Editing a minibinder against a NarL/FixJ family response regulator

The target, a DNA-binding response regulator from Deinococcaceae: MSVPMRVLIVEDHSLVRTGLRHLVEEALPGAQVREAASLSEARLRLEDIDHVLLDLSLPDGSGLDLLAEIGQRVAVTVLTAFDSPAFRRRARDLGARAFLSKDARPEELRGALLGLLEPPSVRGHERLTPRELEVLRELGAGRSSAQIARQLGMDEKTLYTHRRHLMQKLGLDGTAALLRYATLYWLGQGRSN

The starting 63-residue minibinder: SRVRMIEEAIEVLERARRRAVRLADELLENGGDEELIDLIIRLAIEIDYRIEQLEREVERERQ

Predicted structure:
Amino acid sequence: MSVPMRVLIVEDHSLVRTGLRHLVEEALPGAQVREAASLSEARLRLEDIDHVLLDLSLPDGSGLDLLAEIGQRVAVTVLTAFDSPAFRRRARDLGARAFLSKDARPEELRGALLGLLEPPSVRGHERLTPRELEVLRELGAGRSSAQIARQLGMDEKTLYTHRRHLMQKLGLDGTAALLRYATLYWLGQGRSN
Amino acid sequence: SRVRMIEEAIEVLERARRRAVRLADELLENGGDEELIDLIIRLAIEIDYRIEQLEREVERERQ
Repeated sequence: MSVPMRVLIVEDHSLVRTGLRHLVEEALPGAQVREAASLSEARLRLEDIDHVLLDLSLPDGSGLDLLAEIGQRVAVTVLTAFDSPAFRRRARDLGARAFLSKDARPEELRGALLGLLEPPSVRGHERLTPRELEVLRELGAGRSSAQIARQLGMDEKTLYTHRRHLMQKLGLDGTAALLRYATLYWLGQGRSN
Repeated sequence: SRVRMIEEAIEVLERARRRAVRLADELLENGGDEELIDLIIRLAIEIDYRIEQLEREVERERQ
């Protein structure tokens, strides 16, 4: 590895911060992890940081202020207690690369850290159709486009259209993001059978 | 008891946080004022921090 990824964890609660460090080190072997318990500490520790894990609830103000300062030049994953369209949109507008609830499953956290998951953007009150859910599940199971088309009784051109629609509804940017989302969706469904 | 009073305060703050989040979402959906949406989002974040502090207090008292 020529250059290790450098990650800053900004989180007030020491146990949460320790848990996040463990997950980062497990997900990104060789990563250099730096910690901050506040906005003021974080501002002093940004030199050469590639990715920030940012809790919005901090003792010296909102993490949105730090996000506004750095989100256009540093990859930031926002951690919050809220799963809300307004929060997701605001974080995205300030440059966040990913947005996760603090109640997210461990595999979702690993996905964001590995670049496998982007939070869905909100475009009104969309719901996935049953057909779109079938496509998402098959993608998450690791099946090829040819396998999915055959399994679901459609041609690959129609499947491509469904994949595009999924990306639009989920607010995902590109095929890689969709595949990462589908994989984590599959894992988050408790599919251990 | 002191623990029960803290738990009641947490419940009040949790309701306030949920209401603030819902209001921000409703304003966003209806094209509401962006500055107001931002204010409400920041209020919800502040409430969340206070809830976290009270939860730590309850843990310490039950220790």

The target site included a hydrophobic surface around L56, L64, F82 and F87, an acidic cluster of E11, D12 and D55 near K102, and a helix bearing R89 and R90. The binder met it with two helices. All structures and binding changes here were computed by a model, not measured. Each variant was built on the parent sequence, the best design up to that point, and every edited residue belongs to the binder.

1. The first variant combined I41→V and I45→F in helix 2. I41 had rested against target A86, F87 and R90, and I45 against L56, S62, L64 and F87. The pair was predicted to hurt binding badly. No reliable pose emerged, perhaps because valine left a gap or phenylalanine crowded the surface.

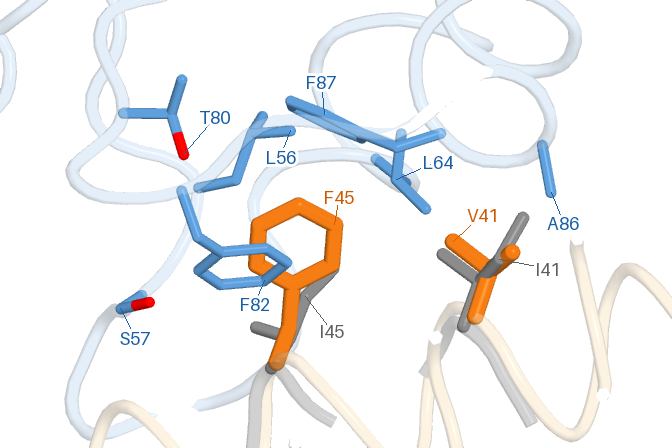
I45→F and I41→V near target L56, L64 and F87, with old side chains gray, new ones orange and target residues blue. Here and below, any dashes link polar atoms that lie close in one sampled model; the text follows the consensus of the predictions, so the two can differ.

2. Next came D38→Y, R42→M and A44→M. D38 had formed a salt bridge with target R90, R42 had paired with D65 and touched L64, and A44 had met F87. The modelled complex seemed far more loosely bound. Its pose was uncertain, but giving up two salt bridges while enlarging A44 was a plausible cause.

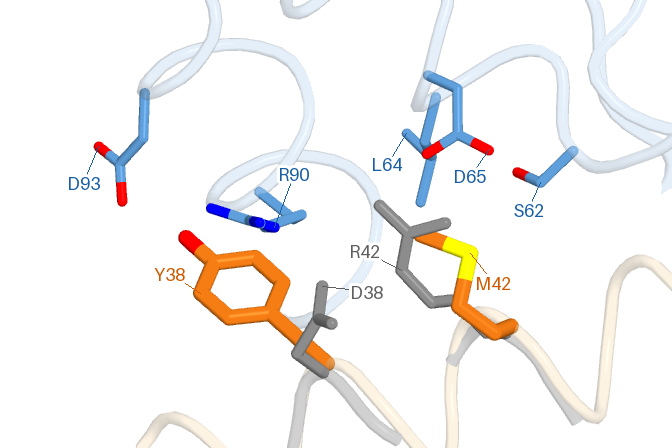
R42→M and D38→Y, overlaid on the parent's pose, near target L64, D65 and R90.

3. This variant carried R17→E, D25→R and D48→N. R17 and D48 had touched target F82, with D48 also hydrogen-bonding to S57, while D25 had hydrogen-bonded to S84 and the A86 backbone. Predicted binding strength fell far below the parent's. The model could not place the binder with confidence; one possibility is that arginine could not replace D25 as a hydrogen-bond acceptor.

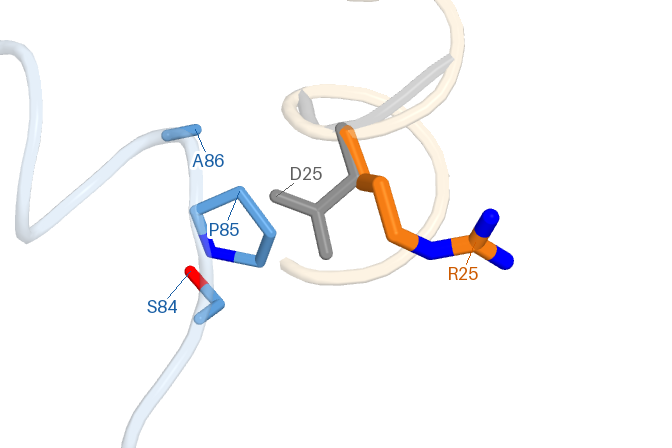
D25→R beside target S84, P85 and A86.

4. D38→E, A44→I and I45→V altered the bridge to target R90 and two residues lying against F87. Together they severely impaired predicted binding. E38 kept the bridge and I44 additionally reached target F82, but V45 missed L64, and binder V21 lost F82. Redistributing bulk probably spoiled a close fit.

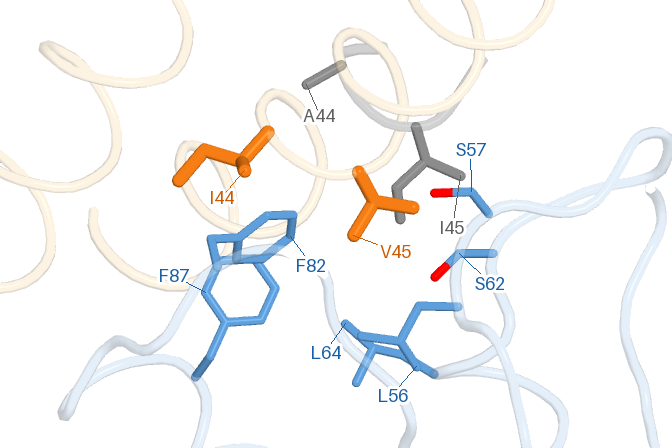
I45→V and A44→I near target L56, L64, F82 and F87.

5. R42→L replaced the partner of target D65, and Y49→F trimmed the hydroxyl from a ring lying on target S57, L58 and P59. Grafting these onto the parent loosened its predicted grip. F49 kept the same contacts, whereas L42 only grazed S62 and L64, so the missing salt bridge may have mattered in this sequence.

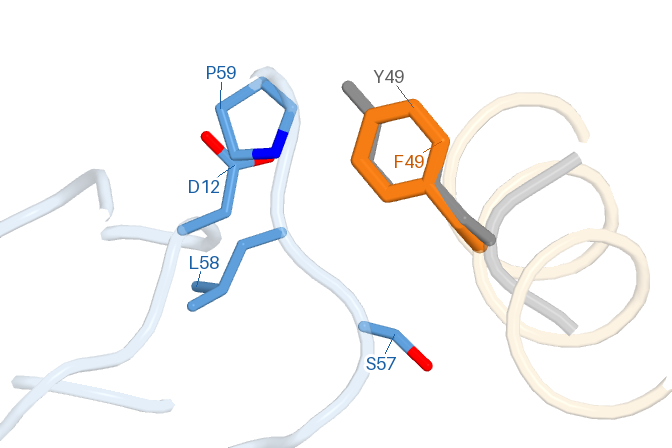
Y49→F beside target D12, S57, L58 and P59.

6. Y49→F returned with E52→K and R56→Q. E52 had paired with target K102 but sat near the like-charged D55, and R56 had paired with D12 and touched H13. The combination was predicted to help binding and became the parent sequence. K52 formed salt bridges with target E11, D12 and D55 and a hydrogen bond to the S57 backbone, while Q56 retained only H13. A positive charge in the acidic cluster likely outweighed repulsion from K102, although the edits were not separated.

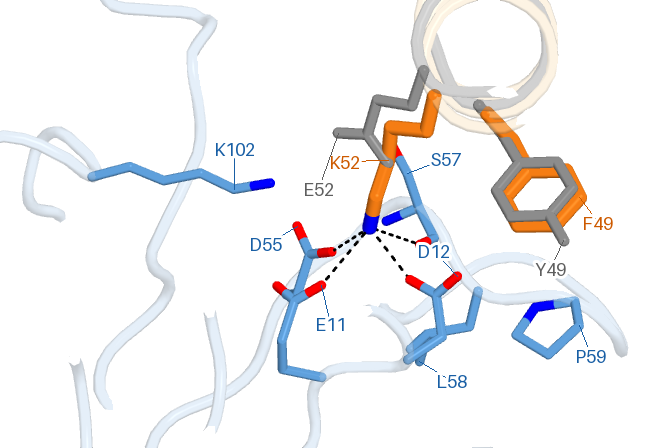
E52→K and Y49→F near target E11, D12, D55, S57 and K102.

7. The edits were L28→Y, A44→N and K52→Y. L28 had leaned on target P85, A86 and R89, A44 on F87, and K52 had engaged the acidic cluster. The computed complex seemed much more weakly bound. Y28 and N44 kept their partners, but Y52 touched only target H13. Losing the lysine's salt bridges was the likeliest cost, and polar asparagine may also have suited F87 poorly.

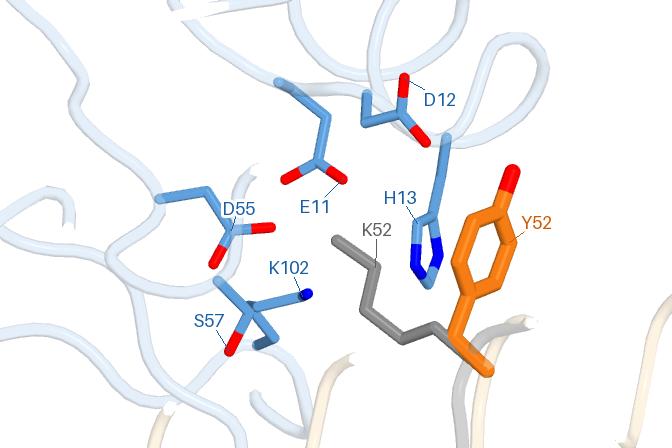
K52→Y near target E11, D12, H13 and D55.

8. L39→R changed a residue with no lasting target contact, and I41→M one against target A86, F87 and R90. Predicted binding strength rose above the parent's, and both edits were carried forward. M41 kept those partners and R39 stayed off the interface. Binder I45 gained target S57, and binder R42 no longer sat near R90. Flexible methionine may have settled better, though a contribution from R39 could not be excluded.

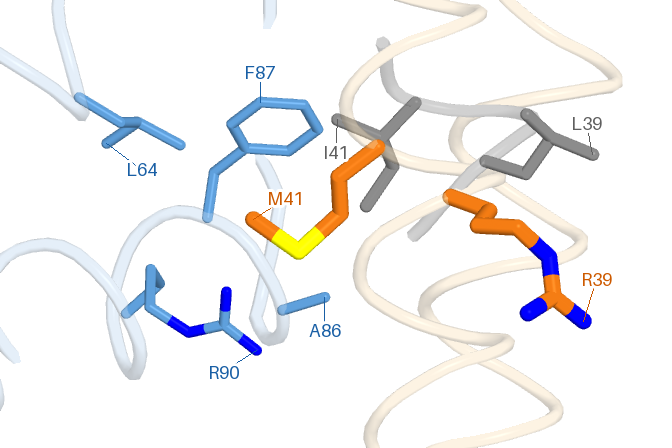
I41→M and L39→R, with target L64, A86, F87 and R90.

9. R4→E and M5→R in helix 1 joined E46→R in helix 2, all at positions without persistent target contacts. They had essentially no effect on predicted binding and were not kept. The new side chains also stayed clear of the target, which probably explains the tolerance.

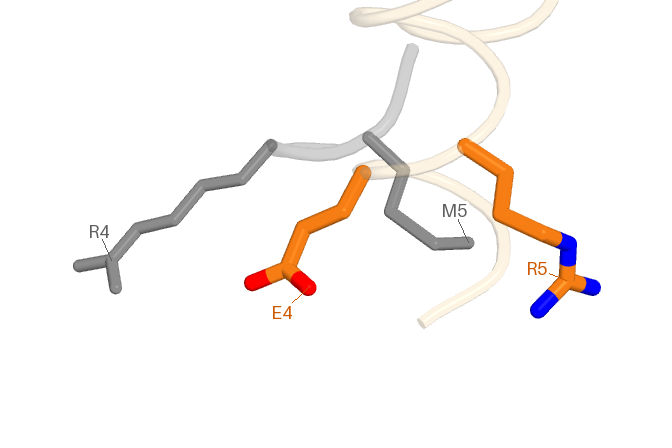
R4→E and M5→R, with no target residue close enough to draw.

10. This variant combined L28→I, E34→H and R42→I. L28 had covered target P85, A86 and R89, E34 now bridged R89 and R90, and R42 paired with D65. The edits greatly loosened the modelled grip. I28 lost P85, and neither H34 nor I42 held a target contact, so packing and charge pairing may both have contributed.

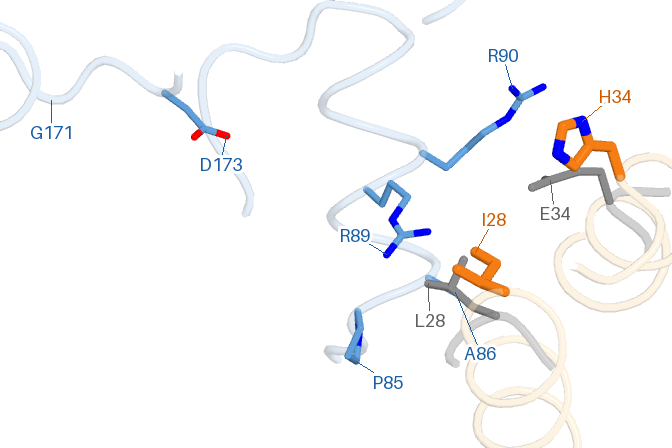
L28→I and E34→H near target P85, A86, R89 and R90.

11. E34→Q and R42→L neutralized the partners of target R89, R90 and D65. The pair neither helped nor hurt predicted binding appreciably, so the parent stayed. Q34 merely brushed R90, and L42 brushed S62. These salt bridges appeared dispensable here, pointing back to L28→I, or the particular replacements at 34 and 42, in variant 10.

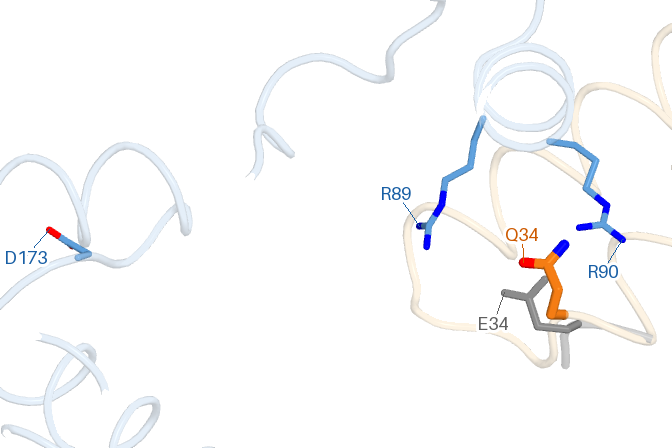
E34→Q near target R89, R90 and D173.

12. N30→R, at a helix 1 position off the interface, accompanied E34→Q at the bridge to target R89 and R90. The predicted complex seemed about as tightly bound as before. R30 found no partner and Q34 only skimmed R90. Water may have competed with the original bridges, limiting their value.

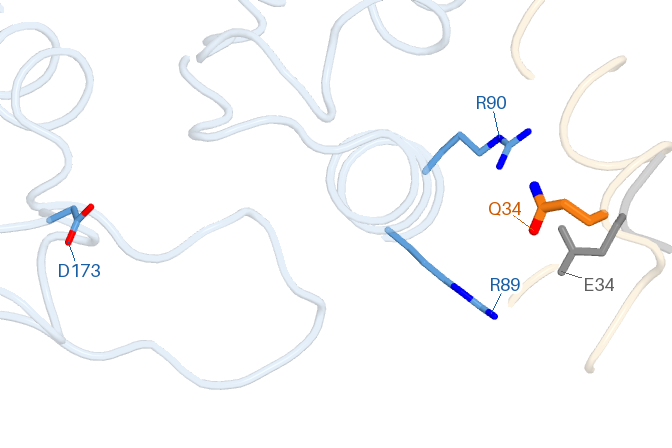
E34→Q beside target R89 and R90.

13. L36→E changed a helix 2 residue without a steady partner, while R42→L again removed the pairing with target D65. Computed binding strength was roughly level with the parent's. E36 stayed clear, and L42 made only glancing contact with target S62. The contacts did not explain why R42→L was tolerated here but accompanied a decline in variant 5.

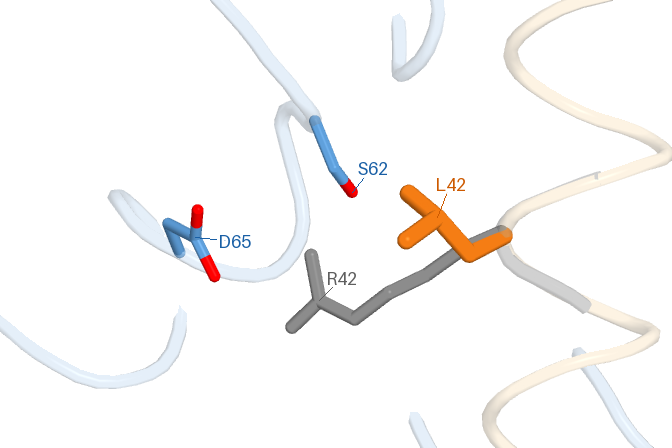
R42→L near target S62 and D65.

14. R19→A shortened a helix 1 side chain that had no regular target contact, alongside E34→Q opposite target R89 and R90. The edits left predicted binding much the same. A19 remained off the interface and Q34 lightly touched both arginines, again suggesting that a neutral polar residue sufficed.

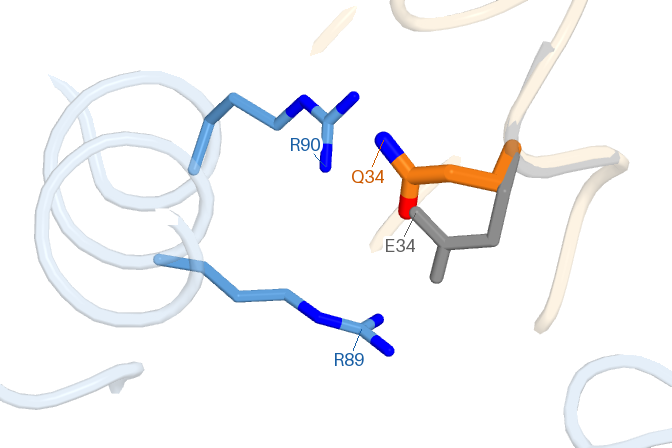
E34→Q near target R89 and R90, with the old binder overlaid on the new pose.

15. E34→L was paired with D48→Y. E34 had bridged the target arginines, and D48, though near the like-charged D55, had hydrogen-bonded to target S57 and touched F82. Grafting them on sharply weakened the predicted grip. L34 made no lasting contact. Y48 lay against target S57, A81 and F82 without that hydrogen bond, and binder L28 lost P85. Since position 34 had tolerated losing its charge, the bulky tyrosine was the stronger suspect.

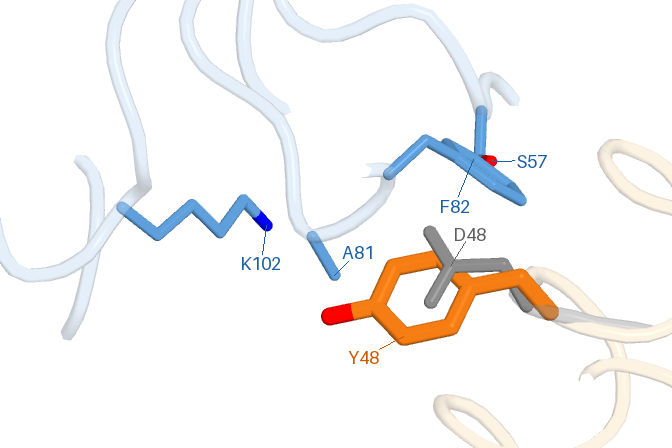
D48→Y near target S57, A81, F82 and K102.

16. E34→Q, facing target R89 and R90, came with Q56→E, whose glutamine had rested on target H13. Predicted binding was neither clearly helped nor hurt, and the parent stood. Q34 just reached R90. E56 gained a hydrogen bond to H13 but sat near the negative target D12, effects that may have cancelled.

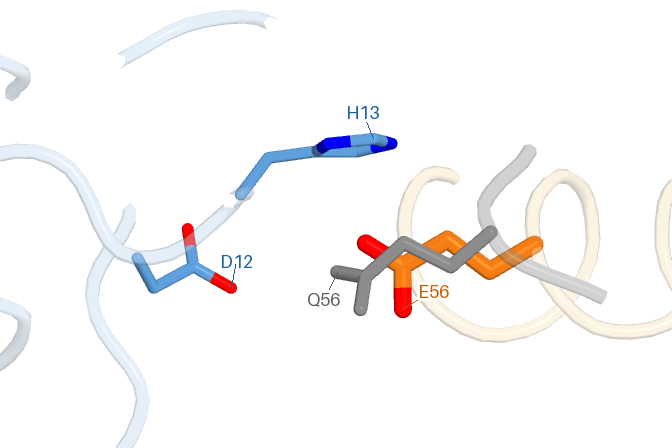
Q56→E beside target D12 and H13.

17. E34→Q, at the same arginine bridge, was combined with M41→V, where methionine had spanned target A86, F87 and R90. The modelled complex seemed far less tightly bound. V41 lost R90, and binder R42 again lay near that like charge. Because E34→Q had repeatedly been tolerated, valine was probably responsible, being too short to cover this surface.

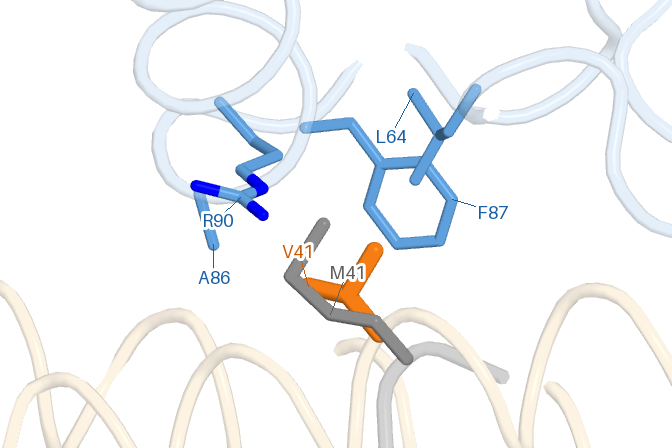
M41→V near target L64, A86, F87 and R90.

18. D25→F and I45→Y placed rings where D25 had hydrogen-bonded to target S84 and A86, and where I45 had nestled among target L56, S57, S62, L64 and F87. Predicted binding strength was far lower than the parent's. No dependable pose was found; lost hydrogen bonds, crowding or both could have been responsible.

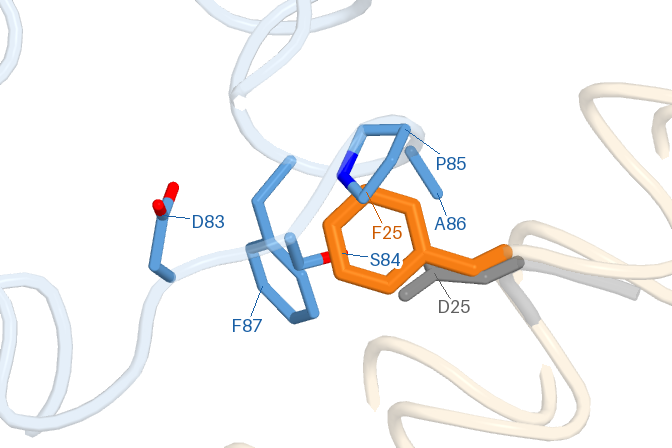
D25→F, overlaid on the parent's pose, near target S84, P85 and A86.

The best design was variant 8, carrying L39→R, I41→M, Y49→F, E52→K and R56→Q. It was predicted to bind far better than the starting design, with a confidently modelled interface.

Its sequence: SRVRMIEEAIEVLERARRRAVRLADELLENGGDEELIDRIMRLAIEIDFRIKQLEQEVERERQ

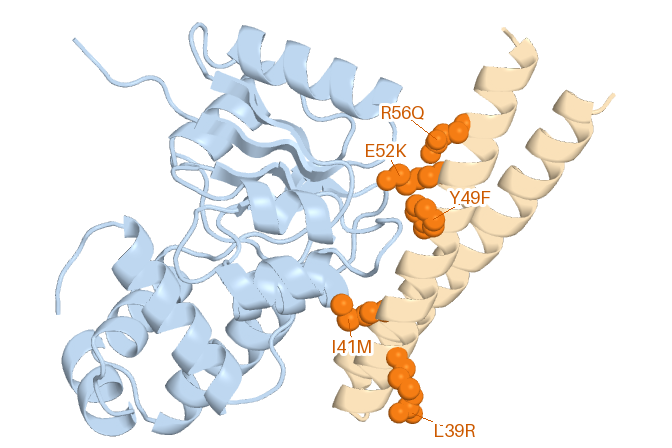
The final complex, with the target pale blue, the binder pale orange and side chains that differ from the start as orange spheres.

For this target, the predictions favored a closely fitted hydrophobic core on the binder: methionine at 41 across target A86, F87 and R90, small A44 against F87, and I45 between L56, L64 and F87. Around it, they favored binder L28 on target P85, an aromatic ring at 49 over L58 and P59, lysine at 52 in the acidic cluster, and hydrogen-bonding aspartates at 25 and 48. Binder D38 kept its bridge to target R90, whereas the charges at 34 and 42 appeared optional in the final design.

The predictions argued against valine at 41, resizing 44 or 45, and large replacements at 25, 48 or 52 that gave up their polar contacts. Most of that evidence came from combined edits, with the clearest single case against valine at 41.